# An antibody Fv against Babesia programmed cell death protein 5

The target was programmed cell death protein 5 from Babesia, possibly a single domain of it: MDGMDFNAAAQNAQATAQNKQEEEAKRESLMEARRMTLRTLLTVEAQERLNRIAIVKPDKALKIENYLLQTVFAAGRRNKMDDSELKHLIEVMSGGNTSTISNIKVCCIIR

The starting Fv, numbered sequentially along each chain, was: VH: EVQLVESGGGLVQPGGSLRLSCAASGFSILFYEIHWVRQAPGKGLEWVASIFPLALTTSYADSVKGRFTISADTSKNTAYLQMNSLRAEDTAVYYCARQTSYGFGYWGQGTLVTVSS VL: DIQMTQSPSSLSASVGDRVTITCRASQSIYISLAWYQQKPGKAPKLLIYSSDKRQSGVPSRFSGSRSGTDFTLTISSLQPEDFATYYCQQSRTPVRTFGQGTKVEIK

The predicted pose of the binder on its target:
């Protein structure tokens, strides 16, 4: 193998590693922004419930978080959602009743 | 100052593809819904798609599902609309808009897409 | 999807006239209704949000109201700059829907 082939392979490996670092940094920044935003929307007890769900069922927790950000955050709600409100929301989402979810969105959103 | 600037419009044949860009300034697209709205010549407004990067959510009009993909690159503060399998009825001026608590308060200037043989 | 039926499709009016445009939703959208003004070759401009709230910088001659699923935009005294096309838009659901538009023309 000539030195040009080795140098090109090394440069490609370095570029790939740099791209992977950048993608991970972007992902970490997004997740931190999500955590910080969710902390403003939920009481401590509600956040702890969501944290417990995330340990056992991370996909379910992600869906709950996305819904909170899409509805509660987007509406600019000032009061934090307490644990009983969060439990109710989760029960509605688990029941699959989209009309009830729509009513919650109307209640909380200035659209 | 909040600004949205669309680009990437042009002439394309039926079945072709085109990618539109919505470059945002004065705010971070991470925290806001970005919407695409189109208007065929002489016709009304038609909502196309939305993305909310923070909430990891997208939505599409039935007329474009499976053909169009909305995405965002928060590091470039730009949203994209990838349009595939284009049809004559997709001919329109395409606007991007930012949802506020109050509605679509900020709009770009629009970019023209013409789908014609 | 929620249909928004807007009427009339066009109207002719003179400066100083009171103009009323209506929009009916096919199901309840509560107050989640906005009105936009669009002039030829320009992007739409938000006038009214949450059915009856005026956007900043919009003249007080523009007002909105709601009765159930019926929504009304009123221009109390039409000015030369108000000749445009007006659209209602619901935001109750993630999928947005516009009315067909109302063109306000000079008589």
């Amino acid at each position: 193998m000539d030195g040009m082939d080795f140098n090109a392979a090394a440069q490609n490996a370095q570029a790939t590693a740099q791209n992977k670092q950048e993608e991970e940094a972007k992902r970490e920044s997004l997740m931190e922004a999500r955590r910080m935003t969710l902390r403003t929307l939920l009481t401590v007890e509600a956040q702890e419930r969501l944290n417990r769900i995330a340990i056992v069922k991370p996909d379910k927790a992600l869906k709950i978080e996305n819904y909170l950000l899409q509805t509660v955050f987007a509406a600019g709600r000032r009061n934090k959602m307490d644990d009983s409100e969060l439990k109710h929301l989760i029960e509605v989402m688990s029941g699959g009743n989209t009309s009830t979810i729509s009513n919650i969105k109307v209640c909380c959103i200035i659209r | 100052e909040v600004q949205l600037v669309e680009s990437g419009g042009g002439l394309v044949q039926p079945g072709g593809s085109l990618r539109l860009s919505c470059a945002a300034s004065g705010f971070s697209i991470l925290f806001y819904e970005i919407h695409w709205v189109r208007q065929a010549p002489g016709k009304g407004l038609e909502w196309v798609a939305s993305i909310f990067p923070l909430a990891l959510t997208t939505s599409y009009a039935d007329s474009v599902k499976g053909r169009f993909t909305i995405s965002a690159d928060t590091s470039k503060n730009t949203a994209y609309l990838q349009m595939n399998s284009l049809r004559a009825e997709d001919t329109a001026v395409y606007y991007c808009a930012r949802q506020t608590s109050y509605g679509f308060g900020y709009w770009g200037q629009g970019t023209l897409v013409t789908v014609s043989s | 999807d929620i249909q928004m039926t807007q009427s009339p499709s066009s109207l002719s009016a003179s400066v100083g006239d009171r103009v009323t445009i209506t929009c009916r939703a096919s199901q309840s959208i509560y107050i989640s209704l906005a009105w936009y003004q669009q002039k030829p070759g320009k992007a739409p401009k938000l006038l009214i949000y949450s059915s009856d709230k005026r956007q900043s910088g919009v003249p007080s001659r523009f007002s909105g109201s709601r009765s159930g699923t019926d929504f009304t935009l009123t221009i109390s005294s039409l000015q030369p700059e108000d000749f445009a096309t007006y659209y209602c838009q619901q935001s109750r659901t993630p999928v947005r829907t516009f009315g067909q538009g109302t063109k306000v023309e000079i008589k």

The site was mostly helical and spanned three stretches of the target: Lys26 to Thr37, Leu62 to Ala75, and Ile101 to Arg111. Initially VH made the steady contacts, chiefly through CDR-H2, which lay against target Ala33, Arg34, Thr37, Leu69, Gln70 and Phe73.

All structures and outcomes here were computed, with effects judged by comparing predicted interfaces, and none was measured. Each round modified the best design so far, the incumbent, and was compared with it.

1. VL S91G left predicted binding about the same. The serine in CDR-L3 had only grazed target Arg111, and glycine made no lasting contact. The pose shifted, but this side chain apparently contributed little, and the starting design remained the incumbent.

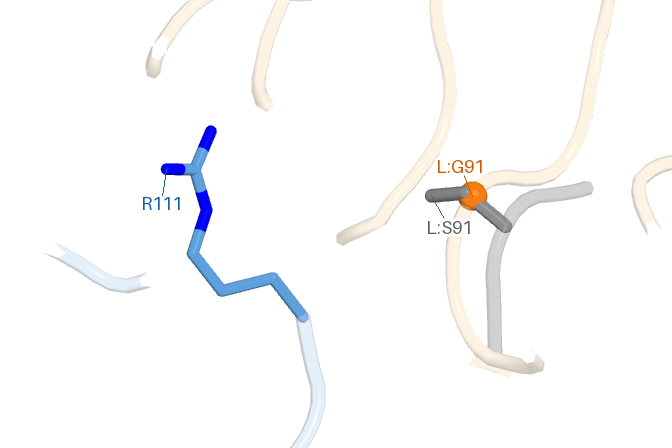
VL S91G near target Arg111, with the old side chain in gray, the new in orange and target residues in blue. Each close-up shows one of several predicted models, with close polar atoms joined by dashes; a bond that most other predictions lack is treated as absent in the text.

2. VH F52W made binding far less likely, by the model, and was discarded. Phe52 in CDR-H2 had rested against target Gln70 and Phe73, whereas the tryptophan variant could not be placed reliably. Its larger ring system may not have fitted against this helix.

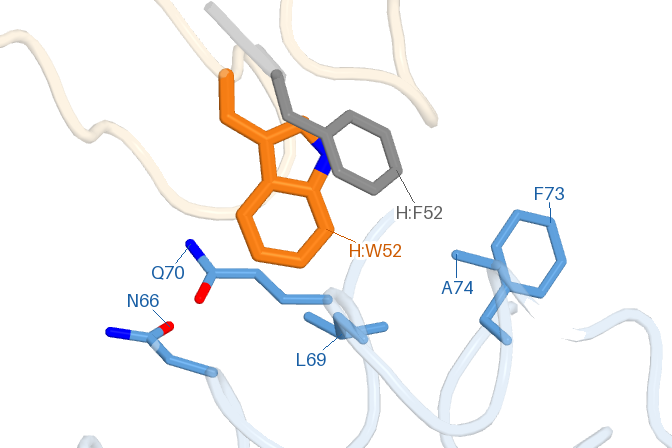
VH F52W beside target Leu69, Gln70 and Phe73.

3. VL R92Y was predicted to strengthen binding and became the incumbent. The arginine in CDR-L3 had found no stable partner; tyrosine packed against target Ser102. As the pose shifted, VL Tyr30 reached target Ile110, VH Phe31 reached Ala33, and VH Phe52 reached Leu69. A neutral ring probably suited this lysine- and arginine-bearing end of the target better than another positive charge.

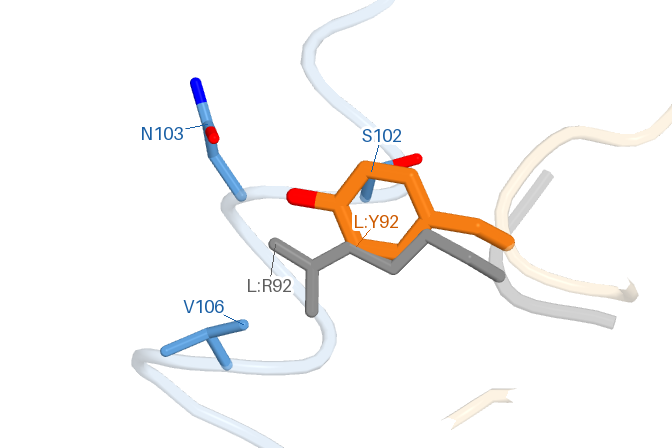
VL R92Y with target Ser102, Asn103 and Val106.

4. With VL S32F, the model made binding more likely again, and the substitution was kept. Serine in CDR-L1 had made no persistent contact, but phenylalanine lay against target Lys105 and Ile110, while VL Pro94 gained contact with Ile101. The ring plausibly covered nonpolar surface beyond serine's reach, including the hydrocarbon stem of the lysine.

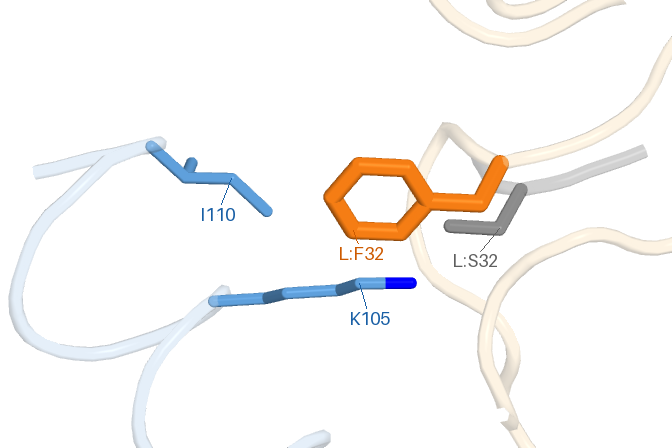
VL S32F with target Lys105 and Ile110.

5. VH F52G was predicted to weaken binding greatly and was dropped. Phe52 had been touching target Leu69, Gln70 and Phe73; without its side chain, no dependable complex emerged. Since both enlarging and removing the ring cost so much, the position appeared to need a closely sized one.

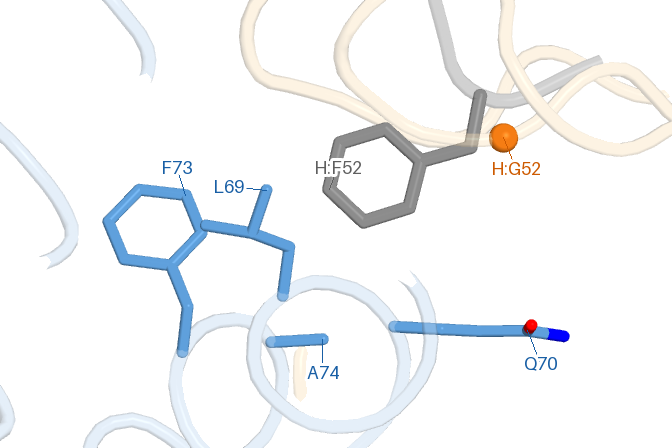
VH F52G, overlaid on the earlier pose, with target Leu69, Gln70 and Phe73.

6. VL Y30K lowered the modelled likelihood of binding, so tyrosine stayed. Its ring had covered target Val106 and Ile110, whereas lysine merely brushed Cys108. VL Tyr92 also lost its backbone hydrogen bond to Ser102 and its contact with Val106, and VL Pro94 left Ile101. A flexible, charged side chain was probably a poor match for this hydrophobic patch.

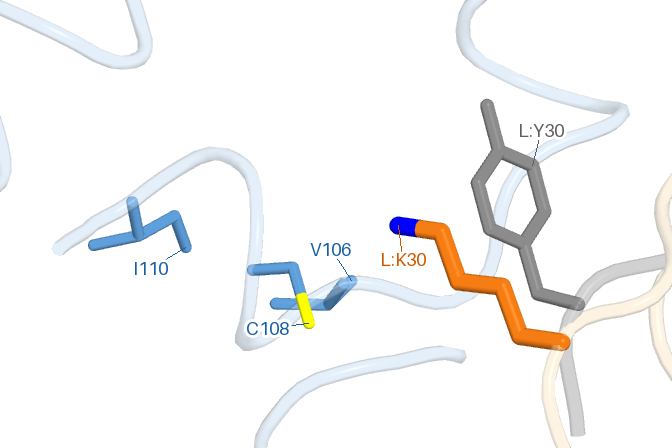
VL Y30K with target Val106, Cys108 and Ile110.

7. VH P53V, Q99E and S101R, together with VL P94N, were predicted to strengthen binding, and all passed into the new incumbent. VL Asn94 exchanged proline's packing on target Ile101 for a hydrogen bond to Gln70, a natural partner for an amide. VH Val53 still only skimmed target Leu30, VH Glu99 remained without a steady partner, and VH Arg101 lightly touched Ala74 and Ala75. Next to it, VH Tyr102 gained packing on Lys105. The benefit could not be assigned to any one substitution.

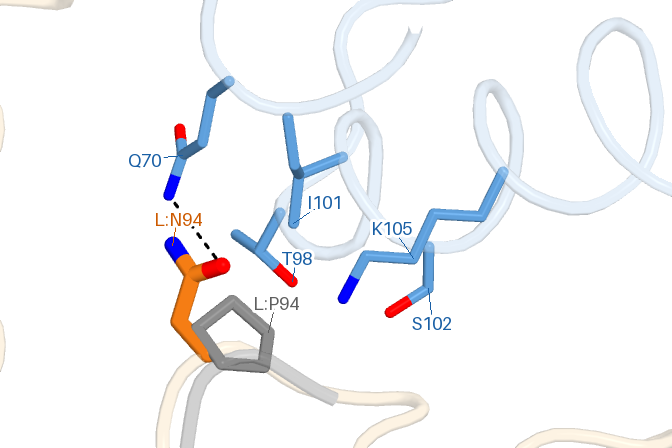
VL P94N with target Gln70, Ile101 and Ser102.

8. VH F31I, A55I, L56D and R101W together left the Fv far less likely to bind, by the model, and were rejected. No credible pose remained. Previously Phe31 had contacted target Ala33 and Phe73, Ala55 had contacted Leu69 and Gln70, and Leu56 had contacted Arg34 and Asn66. Crowding at position 55 or lost nonpolar packing could have been responsible, but the effects were inseparable.

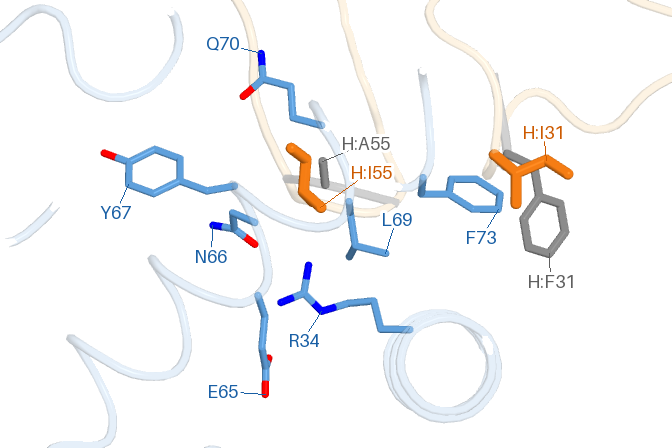
VH F31I and A55I, overlaid on the earlier pose, with target Arg34, Leu69, Gln70 and Phe73.

9. VL S91Y weakened predicted binding and was not retained. By now the backbone of Ser91 formed a hydrogen bond with target Lys105; tyrosine hardly touched that residue. VH Tyr102 also lost Lys105, although VH Arg101 gained a hydrogen bond to the Ala75 backbone. Given the earlier tolerance of glycine, bulk seemed the likely problem.

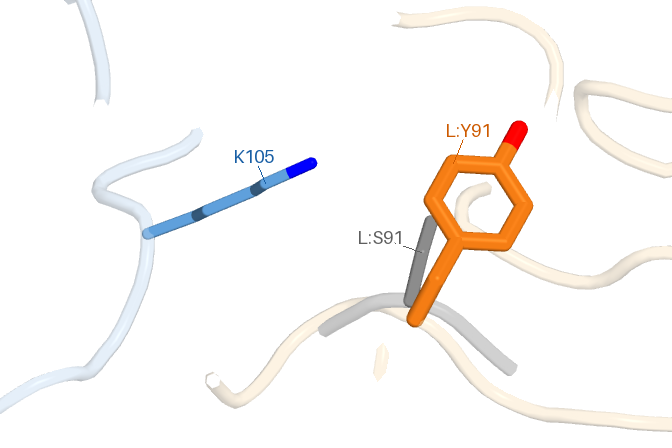
VL S91Y beside target Lys105.

10. VH L54F, A55N and L56T with VL T93D sharply reduced the modelled chance of binding, and the incumbent stood. Leu54 had nestled among target Ala33, Arg34, Thr37, Leu69 and Phe73, with a backbone hydrogen bond to Arg34, while VL Thr93 had been peripheral. The variant had no trustworthy pose, probably because a run of CDR-H2 contact residues changed at once.

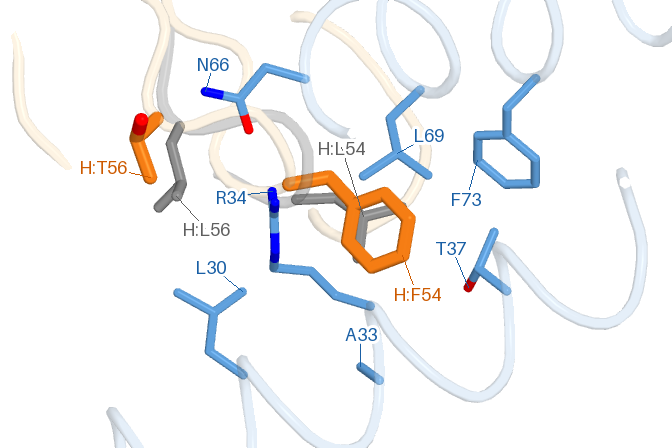
VH L54F and L56T, overlaid on the earlier pose, with target Arg34, Thr37, Asn66 and Leu69.

11. VH A55P was predicted to weaken binding severely and was set aside. Alanine had fitted against target Leu69 and Gln70; with proline, the model settled on no convincing arrangement. Proline restricts the backbone and lacks an amide hydrogen, so it may have distorted the loop carrying VH Leu54.

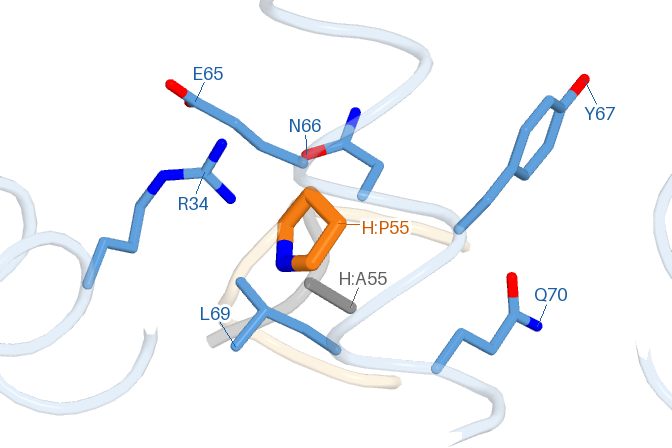
VH A55P, overlaid on the earlier pose, with target Asn66, Leu69 and Gln70.

12. By the model, VH F31P, L54F and R101H plus VL Y30M made binding much less likely, and none was kept. The complex could not be modelled reliably. The set removed the rings facing target Phe73 and Ile110 and enlarged the enclosed VH Leu54. Only VL position 30 had been tested alone, and with a different residue, so the cause remained open.

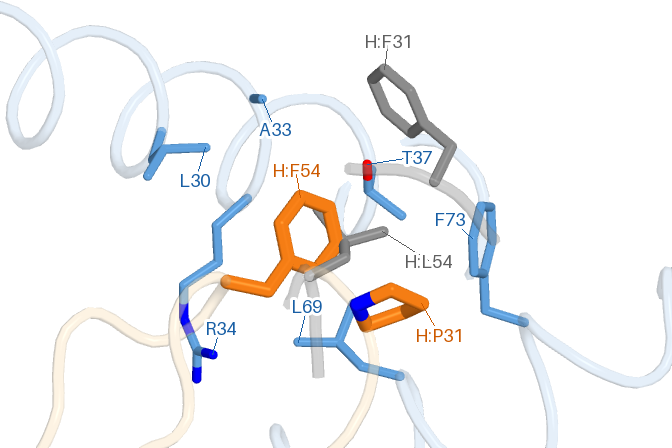
VH L54F and F31P with target Ala33, Arg34, Leu69 and Phe73.

13. VL K53R made no appreciable difference to predicted binding, and lysine was retained. This CDR-L2 residue had sat near the like-charged target Arg111. Arginine made no steady contact, and VH Tyr102 lost its packing on Ile109. Any relief of repulsion may have been offset by that loss.

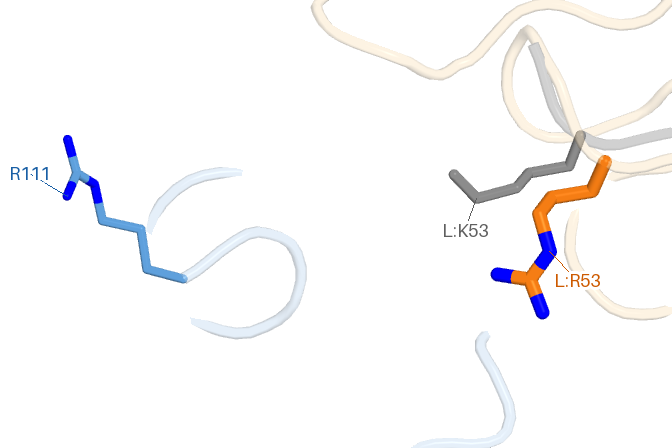
VL K53R near target Arg111.

14. VH F31Y, L54P and R101V with VL S91P brought a large fall in predicted binding and were discarded. The pose became uncertain. Prolines replaced residues whose backbones had hydrogen-bonded to target Arg34 and Lys105, which could have disrupted both loops, although no substitution was isolated.

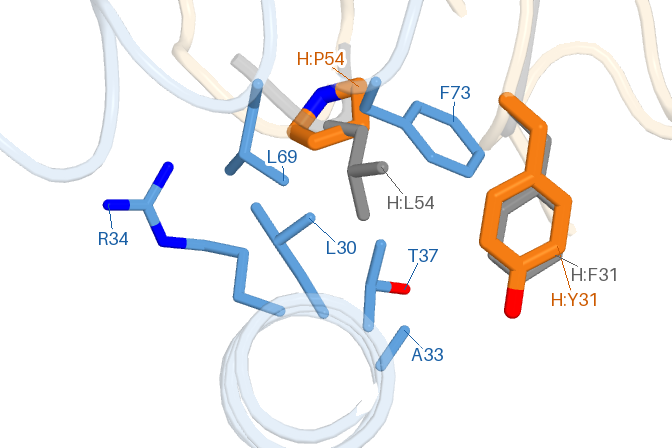
VH L54P and F31Y, overlaid on the earlier pose, with target Ala33, Arg34 and Phe73.

15. VH R101P left the design far less likely to bind, according to the model, and was rejected. Arginine had only grazed target Ala74 and Ala75, and proline still grazed Ala74. The larger changes lay elsewhere: VH Tyr102 lost Lys105 and Ile109, and VL Tyr30 lost Val106, which VL Phe32 picked up. Proline probably reshaped CDR-H3 and displaced its tyrosine.

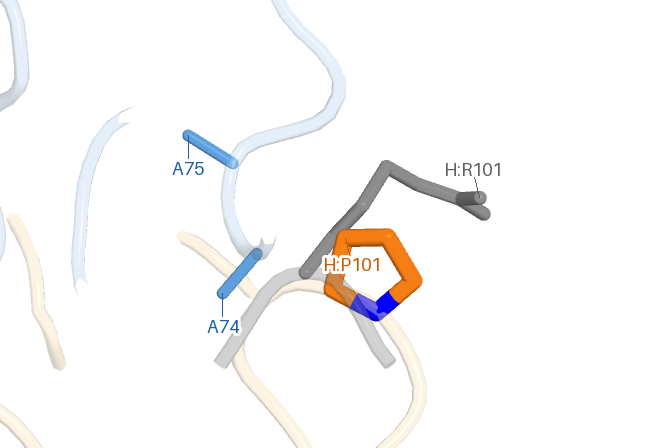
VH R101P with target Ala74 and Ala75.

16. VH L30K was predicted to weaken binding substantially, so leucine remained. In CDR-H1 it had made only glancing contact with target Leu30 and Ala33. Lysine packed on target Leu30 and hydrogen-bonded to Ser29, so the contacts did not explain the loss.

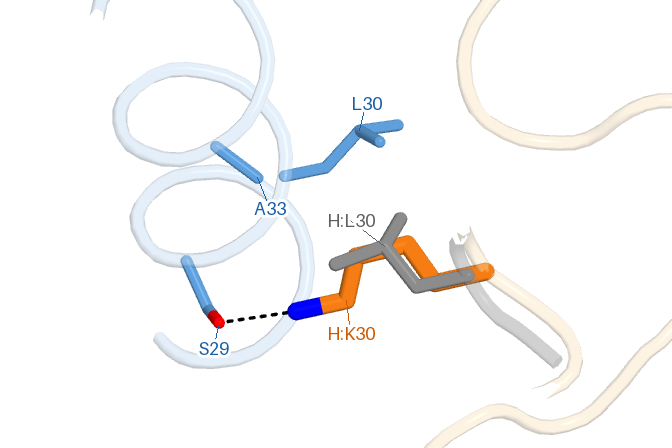
VH L30K with target Ser29, Leu30 and Ala33.

17. Combining VH E33Q, L54D, T57I and Y102N made binding far less likely, by the model, and the incumbent was unchanged. No reliable pose was found. Glu33 had brushed target Gln70, and Thr57 had packed against it. Tyr102 had hydrogen-bonded to the Thr71 backbone and lain against Ala75, Lys105 and Ile109. Losing that ring and putting a charge into Leu54's largely nonpolar pocket were both plausible causes.

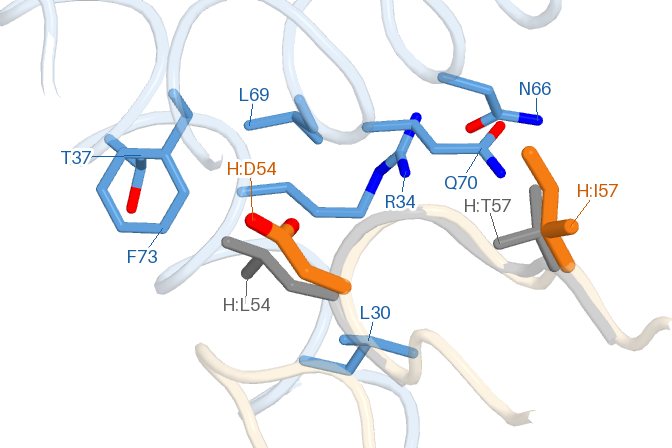
VH L54D and T57I, overlaid on the earlier pose, with target Arg34, Leu69, Gln70 and Phe73.

18. VH F52N, V53T and T57S with VL F32S greatly weakened predicted binding and were not adopted. VH Asn52 scarcely reached phenylalanine's former partners, and VL Ser32 lost target Lys105 and Ile110. VH Thr53 stayed marginal. In the shifted pose, VH Leu54 left Phe73 and VH Tyr102 left Lys105 and Ile109. New contacts, a hydrogen bond from VH Ser57 to Gln70 and packing of VH Tyr32 on Phe73, apparently could not replace the lost rings.

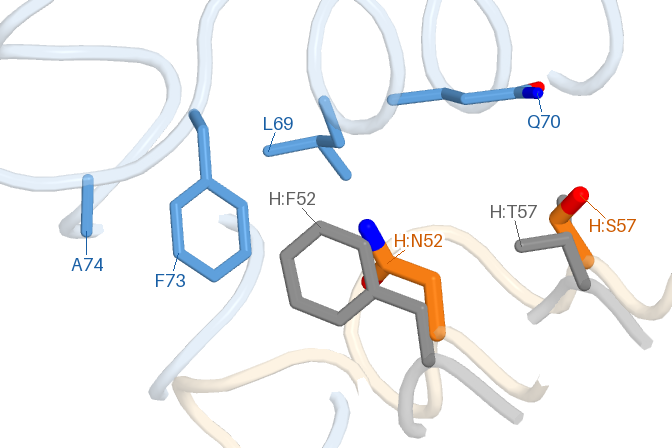
VH F52N and T57S with target Leu69, Gln70 and Phe73.

The best design was the incumbent from round 7, carrying VH P53V, Q99E and S101R and VL S32F, R92Y and P94N. It had a confidently modelled interface and was predicted to be far more likely to bind than the starting Fv.

Its sequence was: VH: EVQLVESGGGLVQPGGSLRLSCAASGFSILFYEIHWVRQAPGKGLEWVASIFVLALTTSYADSVKGRFTISADTSKNTAYLQMNSLRAEDTAVYYCARETRYGFGYWGQGTLVTVSS VL: DIQMTQSPSSLSASVGDRVTITCRASQSIYIFLAWYQQKPGKAPKLLIYSSDKRQSGVPSRFSGSRSGTDFTLTISSLQPEDFATYYCQQSYTNVRTFGQGTKVEIK

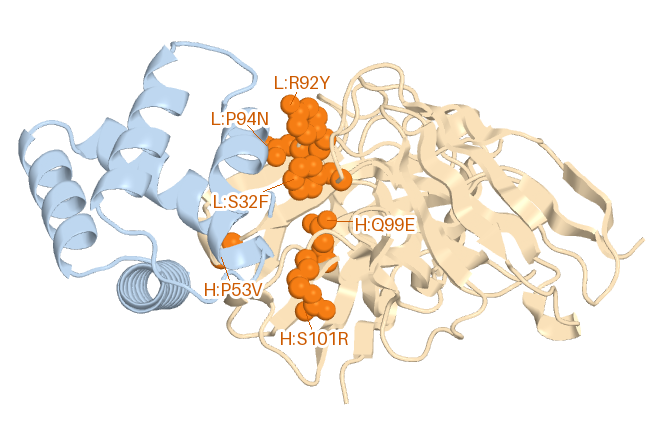
The final complex, with the target in pale blue, the Fv in pale orange and side chains that differ from the start as orange spheres.

Overall, the predictions favored nonpolar packing on two target surfaces. Around Ala33, Arg34, Leu69 and Phe73, they favored phenylalanine at VH 52 and alanine at VH 55. VH Phe31, Leu54 and Leu56 also packed there, though they were only changed in combinations. Along Ser102 to Ile110, they favored aromatic rings at VL 30, 32 and 92, with VH Tyr102 alongside and a small residue at VL 91. Polar contacts completed the model, including VL Asn94 with target Gln70 and a salt bridge from VH Asp73 to Lys26, neither tested alone. The predictions argued against resizing VH 52, proline at VH 55 or 101, lysine at position 30 of either chain, and bulk at VL 91.